Reading substitutions in a nanobody against the TDRD10 RRM domain

The target is the RRM domain of human Tudor domain-containing protein 10: TEVYVGNLPLDISKEEILYLLKDFNPLDVHKIQNGCKCFAFVDLGSMQKVTLAIQELNGKLFHKRKLFVNTSKR

The starting nanobody, numbered sequentially like the target, is: QVQLVESGGALVQPGGSLRLSCAASGRSISDYNMRWYRQAPGKEREWVAYINKKGTNTLYEDSVKGRFTISRDDARNTVYLQMNSLKPEDTAVYYCAAIRLEEDKLRRYWGQGTQVTVSS

Modelled complex:
């Protein structure tokens, strides 16, 4: 029930990630910043919400970066 | 900003069909992904159907798959929900929503709703 959100801006706050996903009522966010990459795992509570988040956000420009949004493999 | 007005809600018997319309004004729906939601009395609003702005991808909540069809007519600035094989559990106020990413924020715009009642 987690979504992976990749290619986030460096130093984005957890609060802004939660706001981006607010339509899906996220339950928890785990942000990881590793060198020059920033991504997050966000628990949305259902696969229905994961599917909607992918459809709304994957490939969209966010802070001039193309988001990668997909099911979590972890 | 886009304004949405739903229509077509009615009282129907189980097994019946109904077509809802969501007329948009202020902005063209061609820029928006569109969704239908519903809210039954005493329950939270739940997602029902989705169509992307190109019209090439649709998604449905499991309980309506095969019975409901979302479509869009961008020339008429209108989104439809065809509802077949209606059941009493489909009783709800149905809402149309327009969604897009604006200024790095995902924005959702709602209609005011139309009542569907399925009762024998």
């Amino acid at each position: 029930t987690e979504v992976y959100v990749g290619n986030l801006p460096l130093d984005i706050s957890k609060e802004e990630i939660l706001y981006l996903l607010k339509d899906f009522n996220p339950l928890d966010v785990h942000k990881i910043q590793n060198g020059c990459k920033c991504f997050a795992f966000v628990d949305l509570g259902s696969m229905q919400k994961v599917t909607l988040a992918i459809q709304e956000l994957n490939g969209k420009l966010f802070h001039k970066r193309k988001l990668f949004v997909n099911t979590s493999k972890r | 900003q886009v304004q949405l007005v739903e229509s077509g809600g009615a009282l129907v018997q189980p097994g019946g069909s109904l077509r809802l319309s969501c007329a948009a004004s202020g902005r063209s729906i061609s820029d928006y992904n569109m969704r239908w939601y519903r809210q039954a009395p005493g329950k939270e609003r739940e997602w029902v159907a989705y169509i992307n702005k190109k019209g090439t991808n649709t998604l449905y909540e499991d309980s309506v798959k095969g019975r409901f069809t979302i479509s869009r007519d961008d020339a008429r600035n209108t989104v439809y929900l065809q509802m077949n094989s209606l059941k009493p559990e489909d009783t709800a106020v149905y809402y149309c929503a327009a969604i897009r990413l604006e200024e790095d924020k995902l924005r959702r715009y709602w209609g005011q709703g139309t009542q569907v009642t399925v009762s024998s």

Every structure and binding outcome here comes from prediction rather than measurement.

Problem: Does L106Y+R108Y, in the binder's CDR3 loop, help or hurt?

Solution: It hurts predicted binding badly. In the starting design, Leu106 rests against target Phe24, Glu56 and Leu57, while Arg108 forms a salt bridge with target Asp23. With two tyrosines, no reliable binding pose emerges. Added bulk or lost charge could be responsible. The starting design remains the parent, the best design so far and the basis for new substitutions.

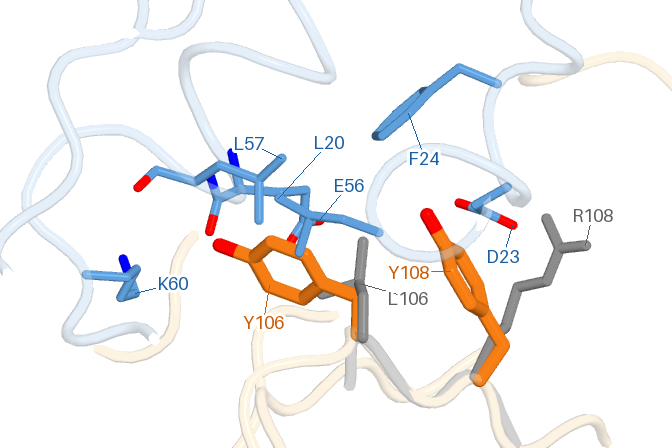
L106Y+R108Y overlaid on the parent's pose near target Asp23, Phe24 and Leu57, with old side chains gray, new ones orange and target residues blue. The close-ups each come from a single predicted structure, whose polar contacts are dashed; the description keeps to bonds found in a majority of the models.

Problem: Put plainly, does K105G in CDR3 help or harm binding?

Solution: It helps greatly in the prediction. Lys105 lies against target Tyr19, whereas glycine only grazes target Tyr19, Leu20 and Phe62. The gains come nearby: binder Leu101 meets target Leu57, binder Glu103 makes a backbone hydrogen bond to target His63, and binder Asp104 trades target Phe62 and the His63 backbone for Tyr19. Binder Leu59 loses target Thr51. Small, flexible glycine probably lets the loop settle better. This design becomes the parent.

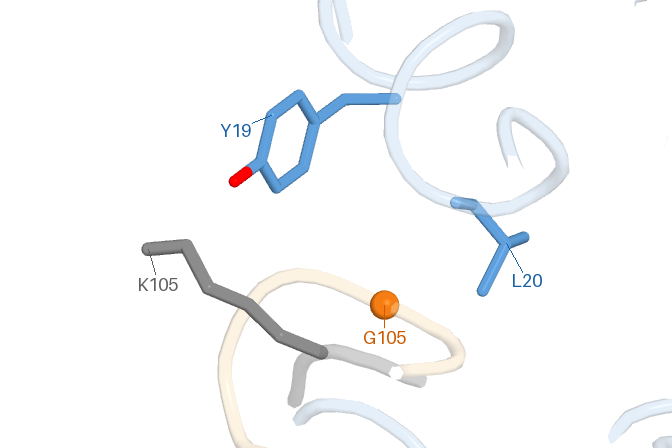
K105G beside target Tyr19 and Leu20.

Problem: Would D104P+L106K, both in CDR3, bind any differently from the parent?

Solution: Yes, it is predicted to bind far more weakly, with no dependable pose. The parent's Asp104 touches target Tyr19, and its Leu106 covers target Phe24 and Leu57. Proline may distort the loop, or lysine's charge may suit that nonpolar patch poorly.

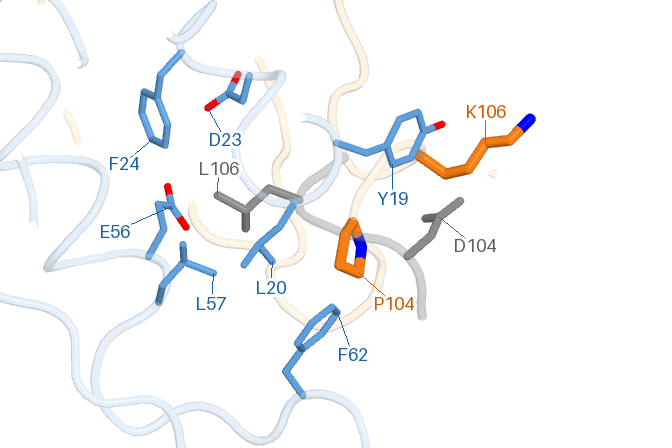
D104P+L106K overlaid on the parent's pose near target Tyr19, Phe24 and Leu57.

Problem: Is binding preserved with E103R+G105K in CDR3?

Solution: No, predicted binding is sharply reduced, and the binder cannot be placed with confidence. The pair reverses the charge of Glu103, which has a backbone hydrogen bond to target His63, and restores the lysine near target Tyr19. Undoing the favorable glycine likely contributes, though the arginine's share is unknown.

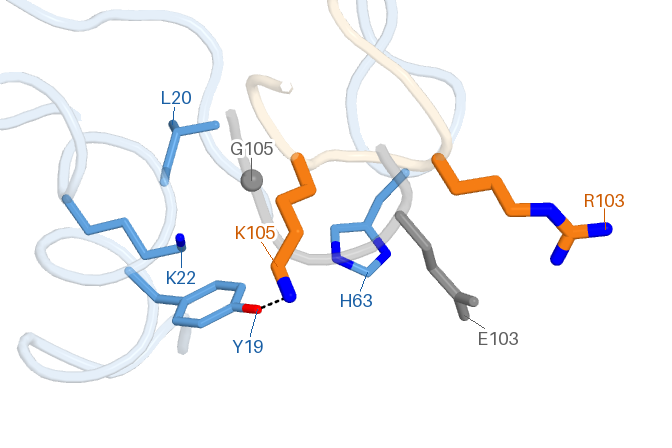
E103R+G105K with target Tyr19, Lys22 and His63.

Problem: Would I99V+R107Y, in CDR3, be preferred over the parent for engaging the target?

Solution: Yes, it is predicted to bind better. Val99 keeps the isoleucine's contact with target Glu56. Arg107 has no consistent partner, but Tyr107 hydrogen-bonds to target Tyr19 and leans on target Lys22, while binder Leu106 also reaches target Asp23. Removing a positive charge near that lysine may help, although neither substitution is tested alone. Both carry forward into the new parent.

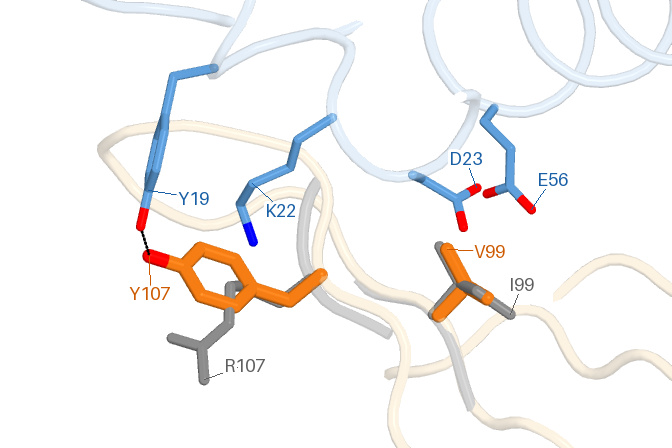
I99V+R107Y with target Tyr19, Lys22 and Glu56.

Problem: Does L106Q in CDR3 help or hurt?

Solution: It hurts severely in the model. Leu106 nestles among target Asp23, Phe24, Glu56 and Leu57, and its backbone hydrogen-bonds to that of target Leu20. Glutamine is similar in size but polar, and it yields no convincing pose, suggesting that this site needs a hydrophobic side chain.

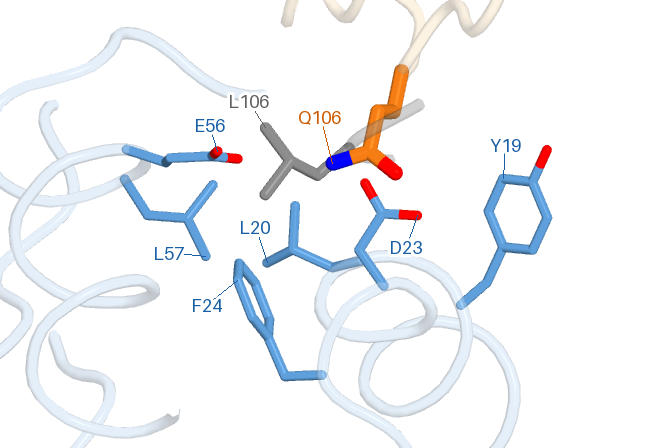
L106Q among target Leu20, Phe24 and Leu57.

Problem: Does N33Y, in CDR1, help or harm binding?

Solution: It harms predicted binding greatly. Asn33 sits against target Glu56 and hydrogen-bonds to it, whereas the tyrosine design has no settled placement. Tyrosine can also donate a hydrogen bond, but its ring is probably too large to reproduce the geometry.

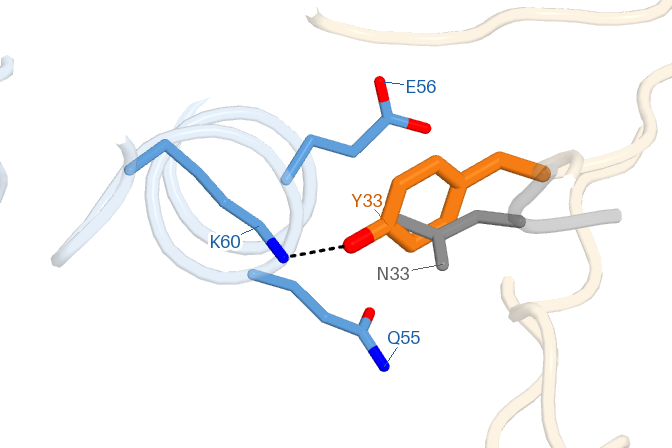
N33Y near target Gln55, Glu56 and Lys60.

Problem: Would D104H+Y107E in CDR3 change how well the binder holds the target?

Solution: No, predicted binding is essentially the same. His104 touches target Tyr19 as the aspartate does. Glu107 gives up the hydrogen bond to that tyrosine but forms a salt bridge with target Lys22, plausibly an even trade. The parent stays.

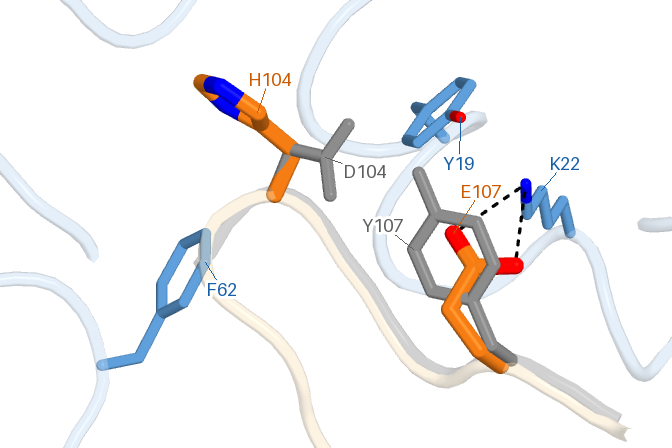
D104H+Y107E with target Tyr19, Lys22 and Phe62.

Problem: Is binding preserved with L101V in CDR3?

Solution: No, it falls steeply in the prediction. Leu101 lies against target Leu57 and Lys60, and with valine no trustworthy pose remains. Valine is shorter and branches closer to the backbone, so it may fail to reach this surface.

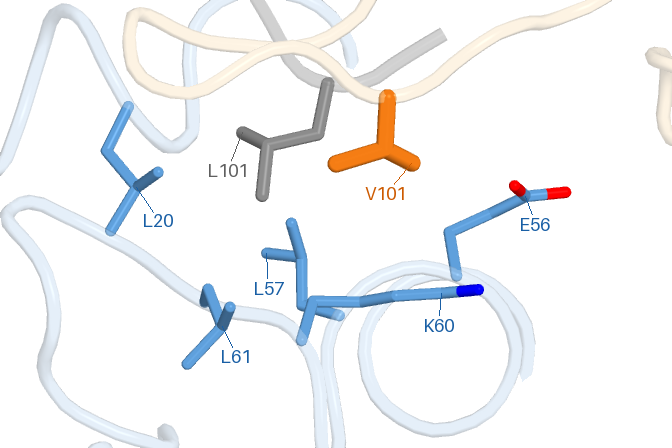
L101V near target Leu57 and Lys60.

Problem: Would L101W, at the same position, be preferred over the parent?

Solution: No, the parent is predicted to bind better. Tryptophan keeps target Leu57 and Lys60, adds target Leu20 and Phe62, and hydrogen-bonds to the backbone of target Leu61. Yet binder Glu103 and Leu106 lose their backbone hydrogen bonds to the target, and binder Asp104 leaves target Tyr19. The large ring seems to gain its contacts by displacing the rest of the loop.

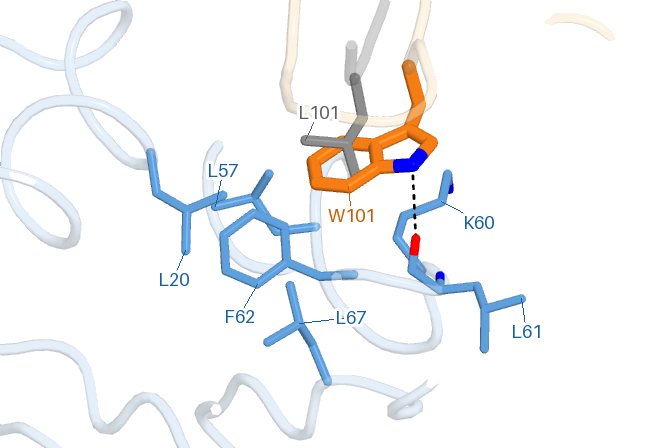
L101W among target Leu20, Leu57, Leu61 and Phe62.

Problem: Does G105M in CDR3 help or hurt?

Solution: It hurts computed binding heavily and leaves the pose uncertain. Gly105 only brushes target Tyr19, Leu20 and Phe62, which might look like a hydrophobic gap to fill. More likely, the loop needs either the empty space or glycine's backbone freedom.

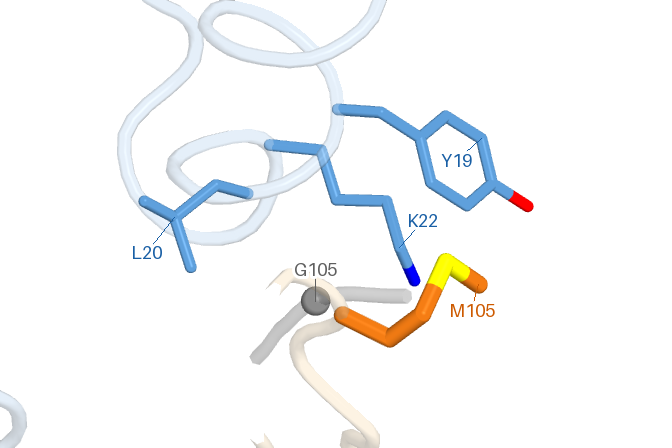
G105M overlaid on the parent's pose near target Tyr19, Leu20 and Lys22.

Problem: Is G105A+Y107F, in CDR3, helpful or harmful?

Solution: It is predicted to be very harmful, and no reliable complex forms in the model. Alanine adds a methyl group near target Leu20, and phenylalanine lacks the hydroxyl for bonding to target Tyr19. The other results at binder position 105 make alanine the likelier cause, but this pair cannot establish that.

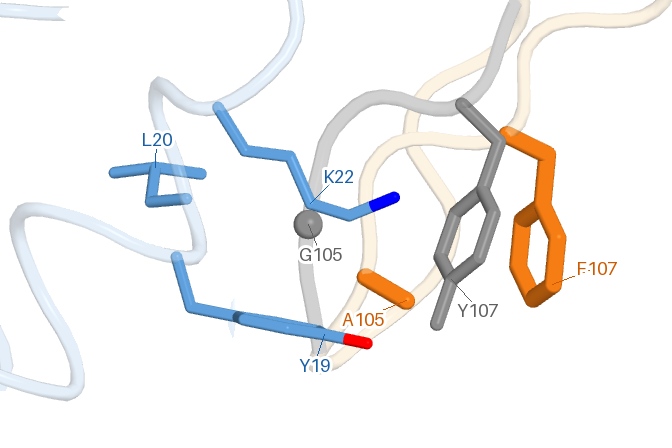
G105A+Y107F overlaid on the parent's pose beside target Tyr19, Leu20 and Lys22.

Problem: Would R35Q, in CDR1, bind any differently from the parent?

Solution: Yes, far more weakly by prediction. Arg35 forms salt bridges with target Asp23 and Glu56, while neutral glutamine offers only a hydrogen bond to the latter. Binder Asp104, Leu106 and Arg108 also lose contacts, although Leu106 gains a backbone hydrogen bond to target Lys22. A positive charge between these acids appears to anchor the interface.

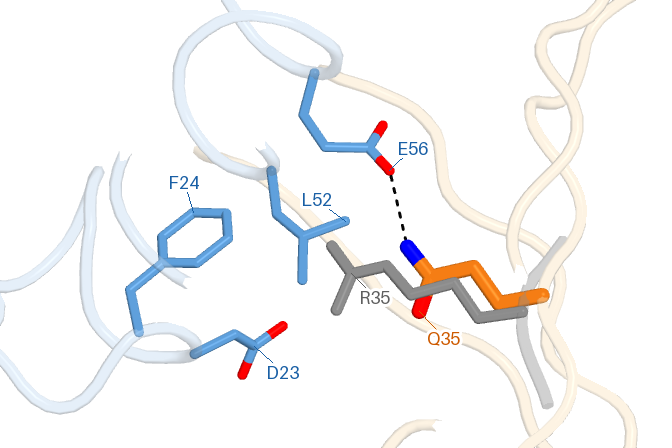
R35Q with target Asp23 and Glu56.

Problem: Is binding preserved with R108Y alone in CDR3?

Solution: No, modelled binding is greatly reduced. Arg108 pairs with the charge of target Asp23 and hydrogen-bonds to its backbone. Tyrosine cannot supply the salt bridge, which may explain why this design finds no clear pose.

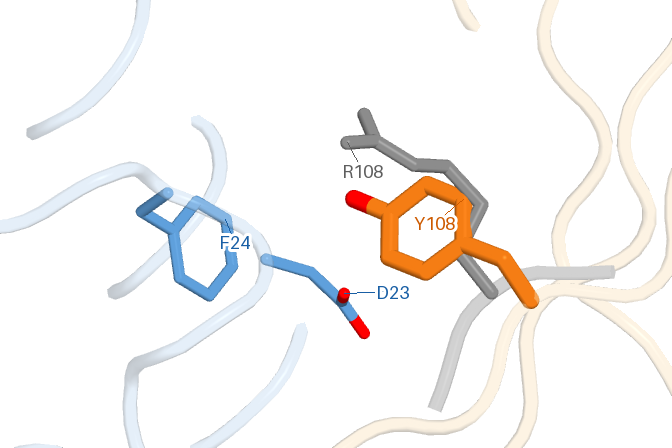
R108Y beside target Asp23 and Phe24.

Problem: Would Y107N in CDR3 be preferred over the parent?

Solution: No, neither is predicted to bind better. Asparagine loses the bond to target Tyr19 but hydrogen-bonds to target Lys22, which also gains a salt bridge from binder Asp104. Polar contacts with this lysine can apparently stand in for the tyrosine. The parent is kept.

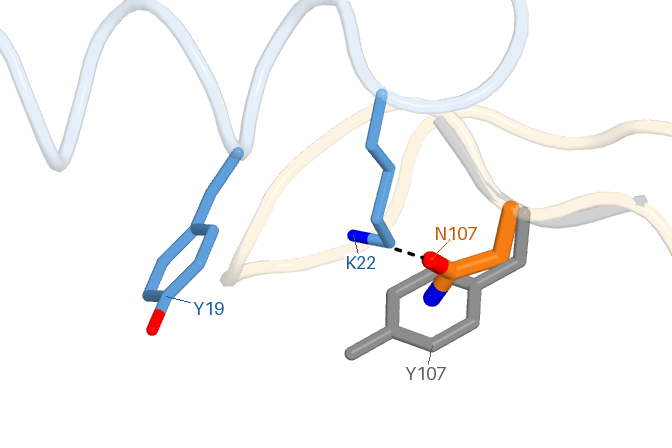
Y107N with target Tyr19 and Lys22.

Problem: Does N33A+N57R, spanning CDR1 and CDR2, help or hurt?

Solution: It hurts predicted binding by a wide margin. Binder Asn33 and Asn57 hydrogen-bond to Glu56 and Gln55, respectively, on a target helix. Their replacements hardly touch those partners, though binder Leu59 regains target Thr51. The lost bonds probably matter, but their separate costs are unresolved.

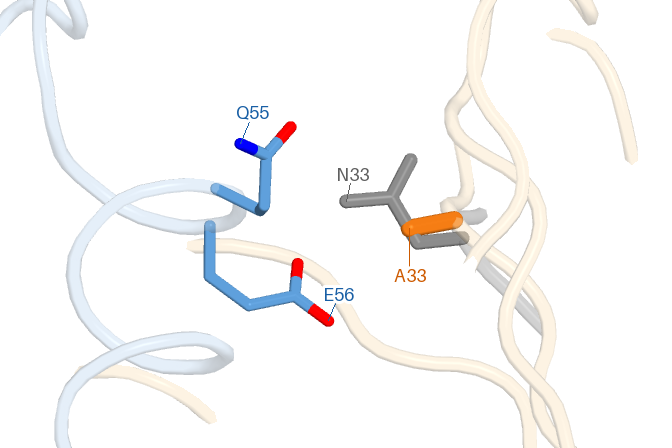
N33A near target Gln55 and Glu56.

Problem: Does Y107E+R108Y in CDR3 help or harm binding?

Solution: It harms predicted binding severely, leaving no credible pose. The parent's Tyr107 engages target Tyr19 and Lys22, and its Arg108 holds target Asp23. Since Y107E is tolerated alongside D104H and R108Y is damaging alone, losing the arginine is the likely cause.

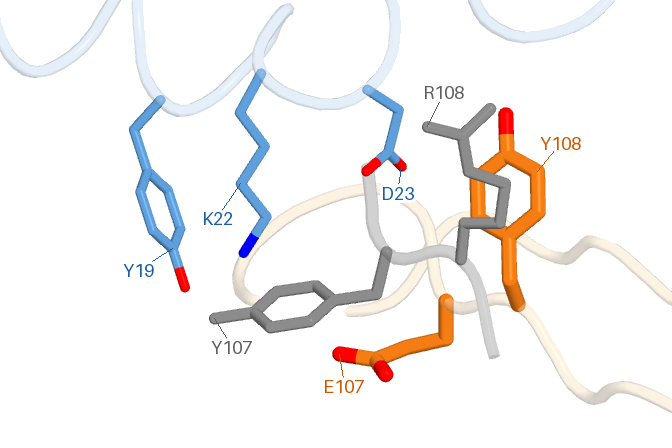
Y107E+R108Y with target Tyr19, Lys22 and Asp23.

The best design overall is I99V+K105G+R107Y. It is predicted to bind far better than the start, with moderate confidence in its modelled interface. Its sequence is: QVQLVESGGALVQPGGSLRLSCAASGRSISDYNMRWYRQAPGKEREWVAYINKKGTNTLYEDSVKGRFTISRDDARNTVYLQMNSLKPEDTAVYYCAAVRLEEDGLYRYWGQGTQVTVSS

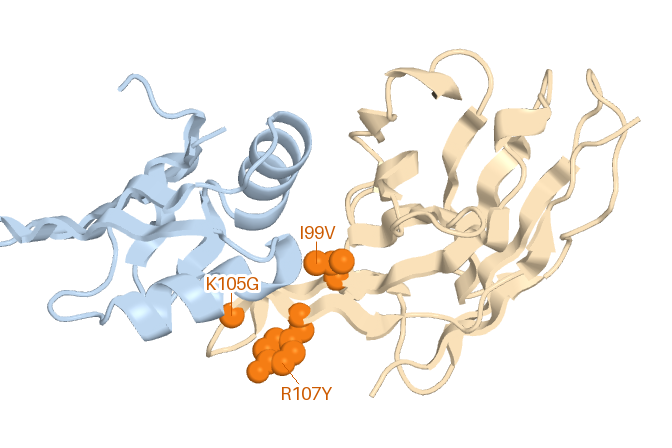
The final complex, with the target pale blue, the binder pale orange and side chains that differ from the start as orange spheres.

For this target, the predictions favor a binder that meets target Asp23 and Glu56 with arginines at positions 35 and 108. They favor leucines at binder positions 101 and 106 for the nonpolar surface around target Phe24 and Leu57, and compact hydrogen-bonding residues, Asn33 and possibly Asn57, facing the target helix. Binder Trp47, Tyr50 and Leu59 also lie along that helix but are untested.

Within CDR3, the predictions favor glycine at 105 and allow varied polar partners for target Lys22 at 107. They argue against removing either arginine, making 106 polar, shrinking or enlarging 101, and adding bulk at 33 or 105.